Engineer: This site on AglJ, an archaeal glycosyltransferase, is a stretch of helices rich in aromatic and aliphatic side chains, bordered by lysines and arginines. How does a helical minibinder cover such a greasy surface while accommodating those charges?

The target is: MPNDRLLLLPTLNEEAALKALAPEIPPGYDVLVVDGGSTDGTRQVAESLGYQFIRQKFGKGKGCGVRTGMEWFLASDYRLLAMIDADYTNDPRELEGMITALGNGCDIVMGSRDKSLQIKHLGRFSLFINLSTSALTSLAYGQDLPDIQTGYWAFSRKAVETLYPHLKASGFEIEYDTVYNSWREGLRIGYRPVTFRSRLGESKFTVYLRFKQIYYGLTYVYVSLALMLKQRLNGGRKKVK

The starting binder is: MSEDEKEKKKLEKVLEEFLKEMDEEFSEYYDPEDVEKAKELFREIFELLLEVEFNPDFDEESLEEIEKELKEAVEEFR

Folding the sequences together gives this model.
Amino acid sequence: MPNDRLLLLPTLNEEAALKALAPEIPPGYDVLVVDGGSTDGTRQVAESLGYQFIRQKFGKGKGCGVRTGMEWFLASDYRLLAMIDADYTNDPRELEGMITALGNGCDIVMGSRDKSLQIKHLGRFSLFINLSTSALTSLAYGQDLPDIQTGYWAFSRKAVETLYPHLKASGFEIEYDTVYNSWREGLRIGYRPVTFRSRLGESKFTVYLRFKQIYYGLTYVYVSLALMLKQRLNGGRKKVK
Amino acid sequence: MSEDEKEKKKLEKVLEEFLKEMDEEFSEYYDPEDVEKAKELFREIFELLLEVEFNPDFDEESLEEIEKELKEAVEEFR
């Protein structure tokens, strides 16, 4: 019997992480790797593992990979879509908890990454940025959104059908685009605590200058604050279900 | 100047760039008092960032305290 669950891995140069993730993925999932233009052995590893491998559409950036994966999912018969980062930081053994939370009346579940593990693996600066952006977004939408920057998601098929036509983000803002459109369309967002691990394949982290990391973090705060300002001037209006 | 002081100075330039951007993009369309409140909130978040990043005695109790301060600052904007 074919599996009815799809696990989406938006991927760029994650050869080592993909190998390490493979034995941890529970039964019942087919895997779709959406490639952002890898130049390492990512394609070869994905194919040797028997995963579907496609090149992302729409341009460069994680958002284009996510939207490509959603488009592919909608052209299939899978019942639900899970997504994790392909860098080993998410533990796919927690997928069952995500799916259980999805089945408890949520259209979407996001994995709220453990704060102490974020400090341990990303540092206190990254945690503070995540706390700041999550607090601002929670205020703007009038609901608790404890980790808006998580890459760990589960979607019902209906949620993907509802979201996909509205998603426009090319880069990191895909998480904001998803939460905004979920709120706007009246989708029920839940959350579940998840673990968080040190990434494999550290070369991409080590090429970023400290200043660039801080600048991007402040940009995220700025975008969240601009959203909050917009909501304040609209009288705090919330999307009707 | 220490490396921390050099980093703080660079971050202060980035803060001023964002505050200027808020003036240029928002003042034409929004009430000046709301834009000033948003700039004050951004500055408060920035000051908490400096404490988080550069406090040599940072621990889990410090994180809880800063998270509380952050939530209070965000709620005051409401």

Analyst: Every structure and outcome here is a computed view of the interface, not a laboratory measurement. The binder has 78 residues, so any higher residue number belongs to the target.

Engineer: What does Glu67Asp do in the binder's third helix?

Analyst: Predicted affinity rises, and this becomes the current lead. The shorter acid keeps the salt bridge to target Lys115 and the contact with Leu131, while binder Glu53 newly meets Ile214. The local contacts are unchanged, so they do not explain the gain.

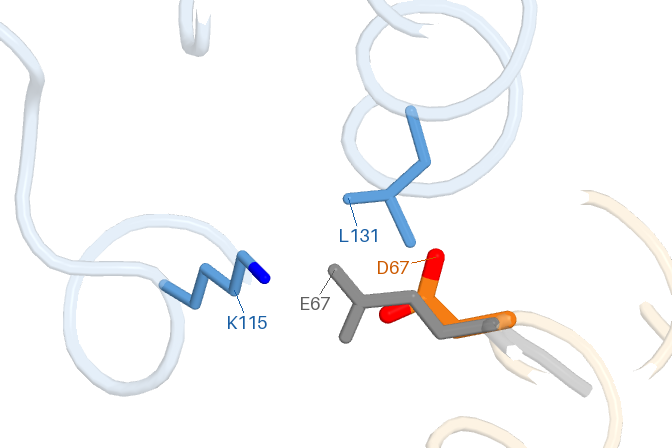
Glu67Asp beside target Lys115 and Leu131, with the old side chain gray, the new one orange and target residues blue. These views use one predicted model apiece and draw its polar contacts as dashes; the text goes by what most predictions agree on, which may be fewer bonds.

Engineer: And Tyr30Phe + Leu48Tyr?

Analyst: The pair comes out behind in the prediction and is dropped. Loop residue 30 still lies against target Leu229, Lys230 and Leu233, and residue 48 in the second helix still meets Phe128. One loses a hydroxyl and the other gains bulk, but this step cannot separate their effects.

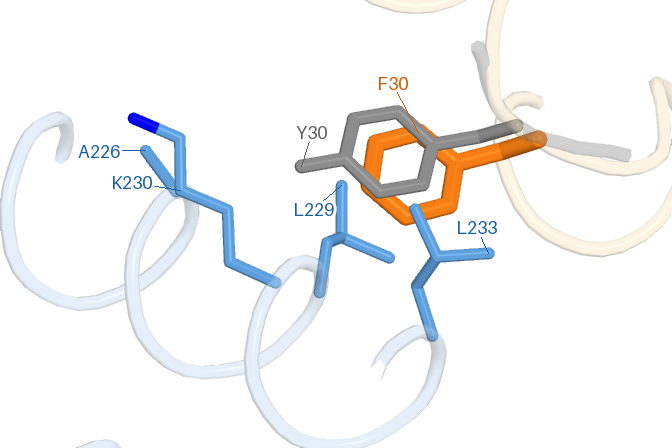
Tyr30Phe with target Ala226, Leu229, Lys230 and Leu233.

Engineer: How about Glu25Ile + Leu48Ser?

Analyst: Predicted binding is far weaker, so the current lead stays. Leu48 had covered target Phe128, while Glu25 only grazed Tyr222. The variant cannot be placed reliably, though a small polar serine plausibly makes a poor partner for an aromatic ring.

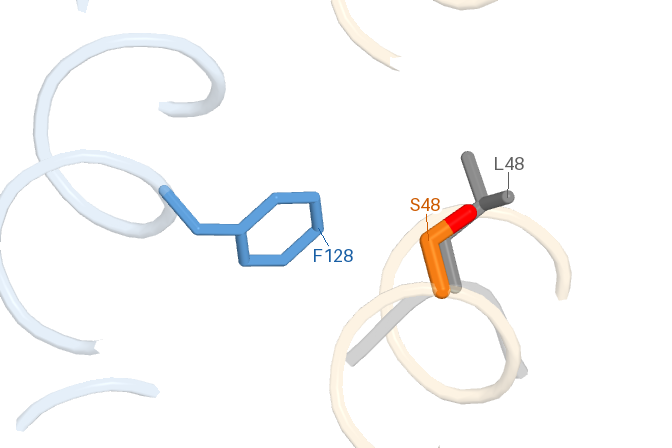
Leu48Ser with target Phe128.

Engineer: What happens with Lys71Leu in the third helix?

Analyst: It is predicted to destabilize the complex and is not kept. Lys71 sits near target Lys115, so removing a like charge might seem helpful, but leucine finds no steady partner. The contacts leave the loss unexplained.

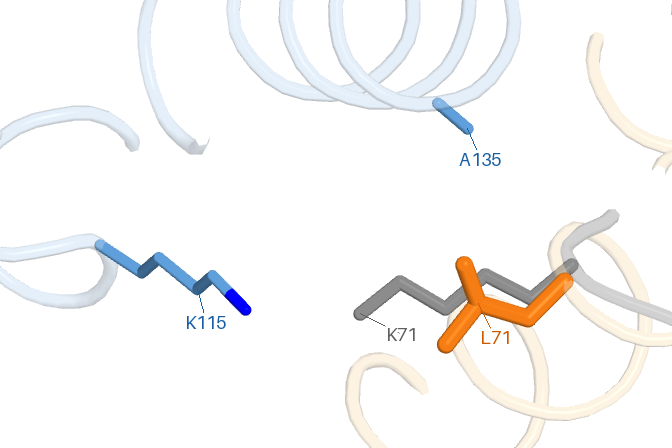
Lys71Leu with target Lys115 and Ala135.

Engineer: What about Lys10Trp + Ile66Phe?

Analyst: That is a poorer predicted binder, and both are discarded. In the first helix, Trp10 keeps target Phe211 and adds Ile214, but binder Leu11 and Val14 lose Phe211, and Val14 also loses Tyr215. Phe66 only brushes Phe128, where isoleucine sat snugly. The larger rings may disturb the existing fit.

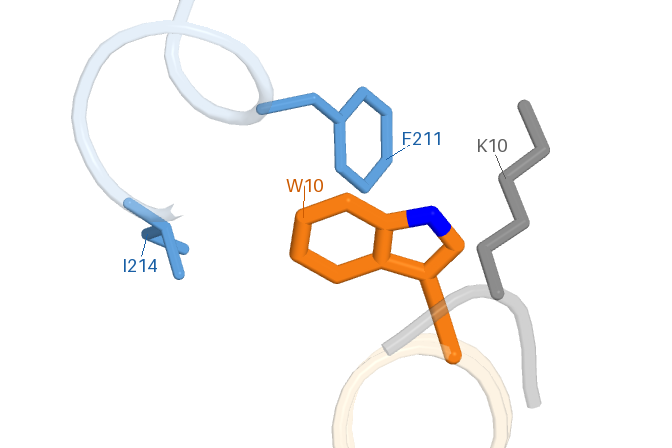
Lys10Trp with target Phe211 and Ile214.

Engineer: And Leu41Tyr + Leu70Thr?

Analyst: Predicted affinity falls sharply, leaving the current lead in place. Leu41 in the second helix had rested on target Leu225, and Leu70 in the third on Leu131 and Ser132. No dependable arrangement emerges for the variant. Crowding at 41 or reduced hydrophobic cover at 70 could be responsible.

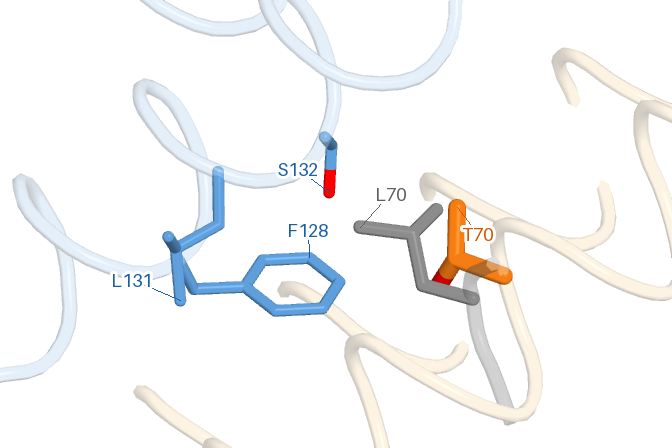
Leu70Thr with target Phe128, Leu131 and Ser132.

Engineer: How does Glu21Lys + Met22Phe fare in the first helix?

Analyst: It is predicted to stabilize the complex and becomes the current lead. Residue 21 stays against target Tyr222. Where Met22 met only Tyr222, Phe22 also reaches Leu225, Ala226 and Leu229, and has a backbone hydrogen bond with Tyr222. Binder Glu25 gains a hydrogen bond to Tyr222 and a salt bridge to Lys230. The ring probably fills this hydrophobic patch better, although Lys21 may contribute.

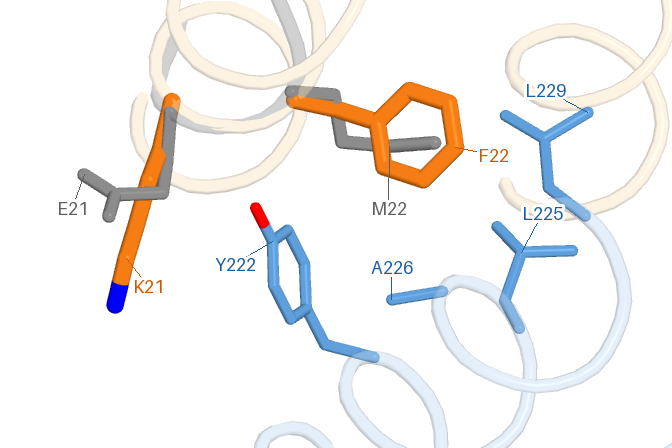
Glu21Lys + Met22Phe with target Tyr222, Leu225, Ala226 and Leu229.

Engineer: What follows from Phe18Val + Lys71Glu?

Analyst: It comes out far behind in the prediction and is rejected. Phe18 in the first helix had spanned target Tyr215, Leu218, Thr219 and Tyr222, which valine is probably too small to do. Glu71 could in principle attract Lys115, but the variant's placement is too uncertain to judge either substitution.

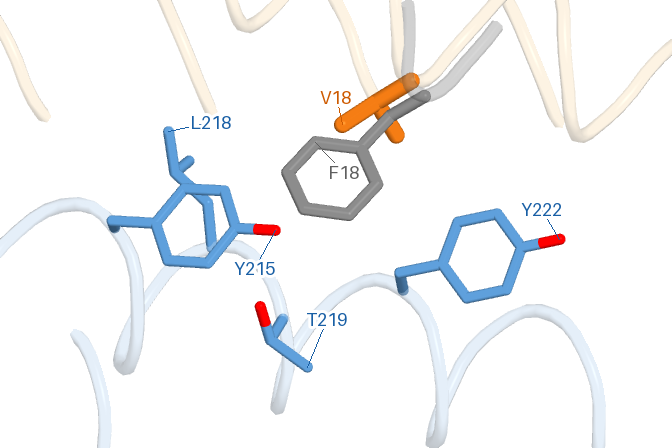
Phe18Val with target Tyr215, Leu218, Thr219 and Tyr222.

Engineer: And Asn55Asp + Asp67Met?

Analyst: Predicted binding is much weaker, so neither is kept. Loop residue 55 loses its backbone hydrogen bond with target Arg124 and hardly reaches it, despite the new complementary charge. Met67 keeps Leu131 and adds Phe128 but gives up the Lys115 salt bridge. Extra hydrophobic contact apparently fails to replace those polar links.

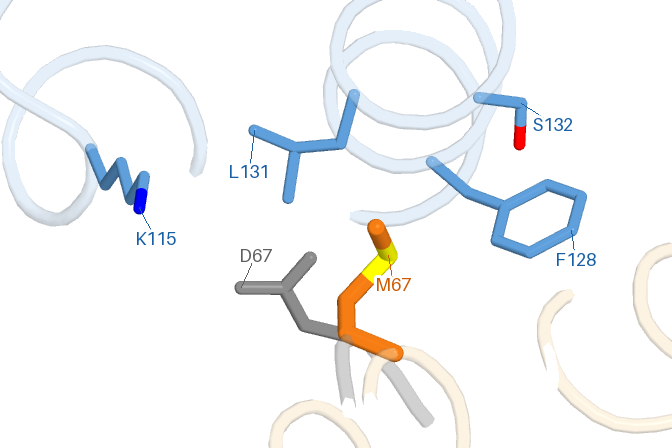
Asp67Met with target Lys115, Phe128, Leu131 and Ser132.

Engineer: What does Tyr30Phe do alone?

Analyst: It gives a far poorer predicted binder, and Tyr30 stays. The ring shifts from target Leu229 to Lys230 and Leu233, while binder Phe22 loses Ala226. Only a hydroxyl is removed, which suggests that it helps position this loop, though no hydrogen bond to the target accounts for that.

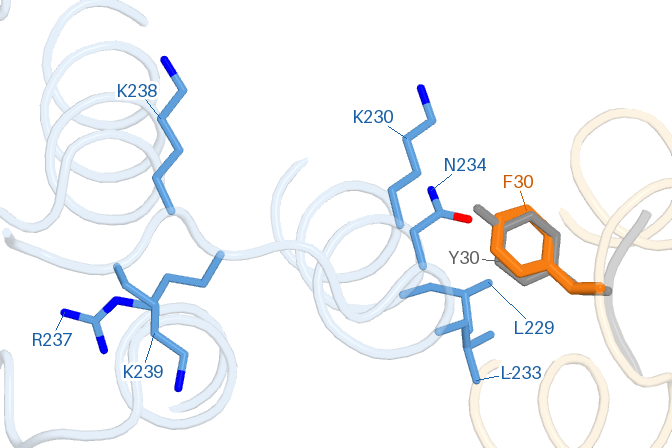
Tyr30Phe with target Leu229, Lys230, Leu233 and Asn234.

Engineer: How about Glu25Met + Phe58Pro?

Analyst: Predicted affinity falls steeply, and the current lead is unchanged. The variant has no trustworthy bound position. Methionine cannot reproduce the polar bonds of Glu25 to target Tyr222 and Lys230. Proline removes the ring that lay against Arg124 and may also reshape its loop.

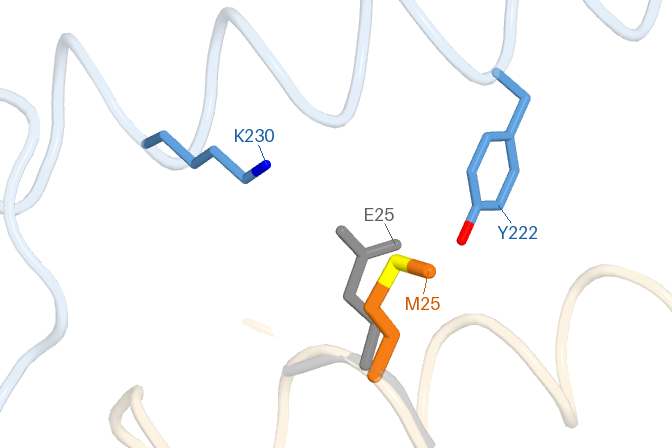
Glu25Met, laid onto the earlier design's pose, with target Tyr222 and Lys230.

Engineer: And Lys21Ala + Val74Ala?

Analyst: This step is predicted to destabilize the complex greatly and is set aside. Ala21 has a backbone hydrogen bond with target Tyr222 in place of lysine's packing, and the salt bridge from Glu25 to Lys230 disappears. In the third helix, Val74 had nestled against Ala135, Leu136 and Leu139, whereas alanine only skims that area. Both truncations may leave surface uncovered.

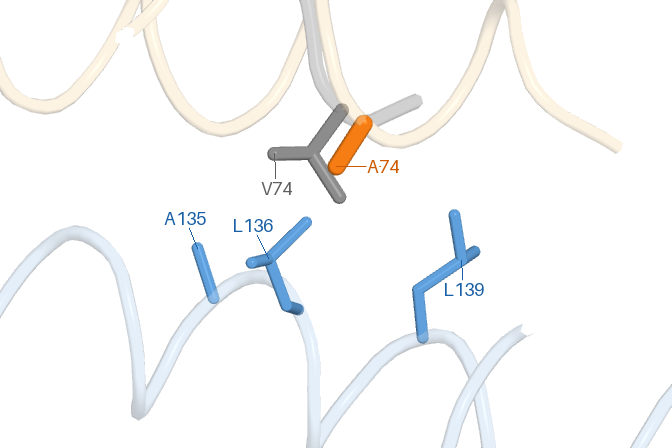
Val74Ala with target Ala135, Leu136 and Leu139.

Engineer: What about Phe22Met + Ser27Gly?

Analyst: Predicted binding is weaker, so the current lead holds. Methionine retains target Tyr222 and Leu225 but loses Ala226, Leu229 and the backbone hydrogen bond. That fits a preference for the ring. Residue 27 has no lasting target contact in either form, though glycine could loosen its loop.

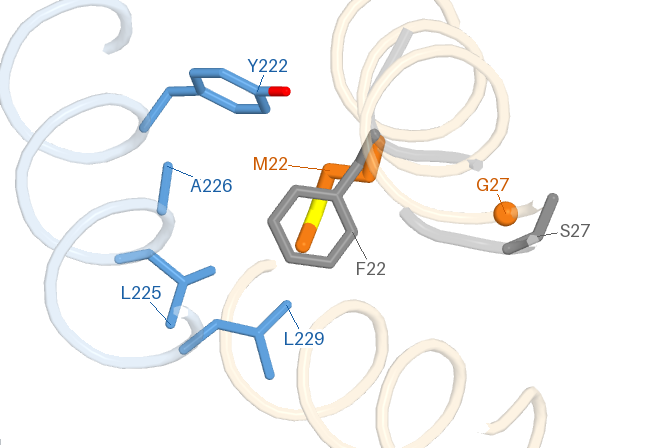
Phe22Met + Ser27Gly with target Tyr222, Leu225, Ala226 and Leu229.

Engineer: How does Phe18Tyr compare?

Analyst: Predicted affinity is about level, and Phe18 is retained. Tyrosine covers the same target residues and adds a hydrogen bond to Thr219, while binder Leu11 loses Phe211 and Glu60 loses Ile119. The ring seems to be what matters, with no net benefit from the hydroxyl.

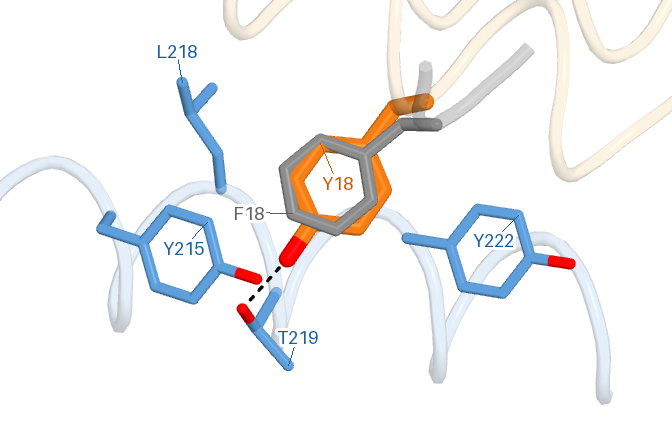
Phe18Tyr with target Tyr215, Leu218, Thr219 and Tyr222.

Engineer: And Glu7Leu + Arg78Lys?

Analyst: The pair comes out ahead in the prediction and becomes the current lead. In the first helix, Leu7 gives up a salt bridge to target Arg210 but stays against it and gains Phe211. At the binder's end, Lys78 keeps Leu139 and loses a backbone hydrogen bond with Arg232. Covering Phe211 may outweigh the polar losses, but neither substitution is isolated.

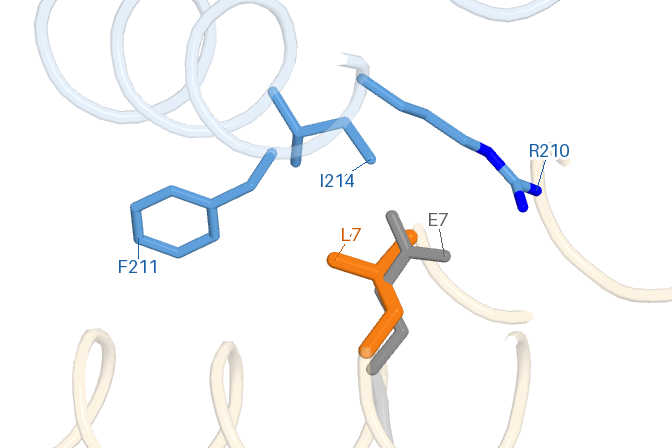
Glu7Leu with target Arg210, Phe211 and Ile214.

Engineer: Which design is best overall?

Analyst: The one carrying Glu7Leu + Glu21Lys + Met22Phe + Glu67Asp + Arg78Lys. It is a far better predicted binder than the start, with a confidently modelled interface.

Its sequence is: MSEDEKLKKKLEKVLEEFLKKFDEEFSEYYDPEDVEKAKELFREIFELLLEVEFNPDFDEESLEEIDKELKEAVEEFK

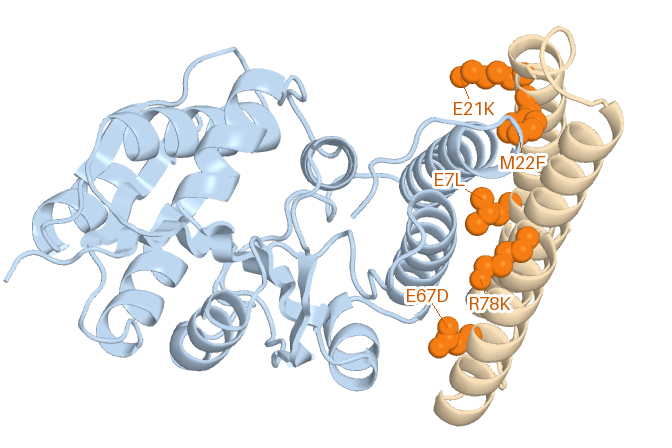
The final complex, with the target pale blue, the binder pale orange and side chains that differ from the start as orange spheres.

Engineer: So what does this target want from a binder?

Analyst: The predictions favor broad, well-fitted hydrophobic cover. That means aromatic rings at binder positions 18 and 22, along the target helix from Tyr215 to Leu229, and tyrosine at 30. Aliphatic side chains supply much of the rest: Leu7 at Phe211, Leu41 at Leu225, Leu48 and Ile66 at Phe128, Leu70 at Leu131, and Val74 at Leu139.

Around the edge, they favor Asp67 facing target Lys115, Glu25 linking Tyr222 and Lys230, and the loop bearing Asn55 and Phe58 against Arg124.

They disfavor phenylalanine at 30 and leucine at 71. Shrinking the hydrophobic contact residues, putting larger rings at 10, 41, 48 or 66, and replacing the acids at 25 and 67 with hydrophobic side chains also look worth avoiding, although those warnings rest on paired substitutions.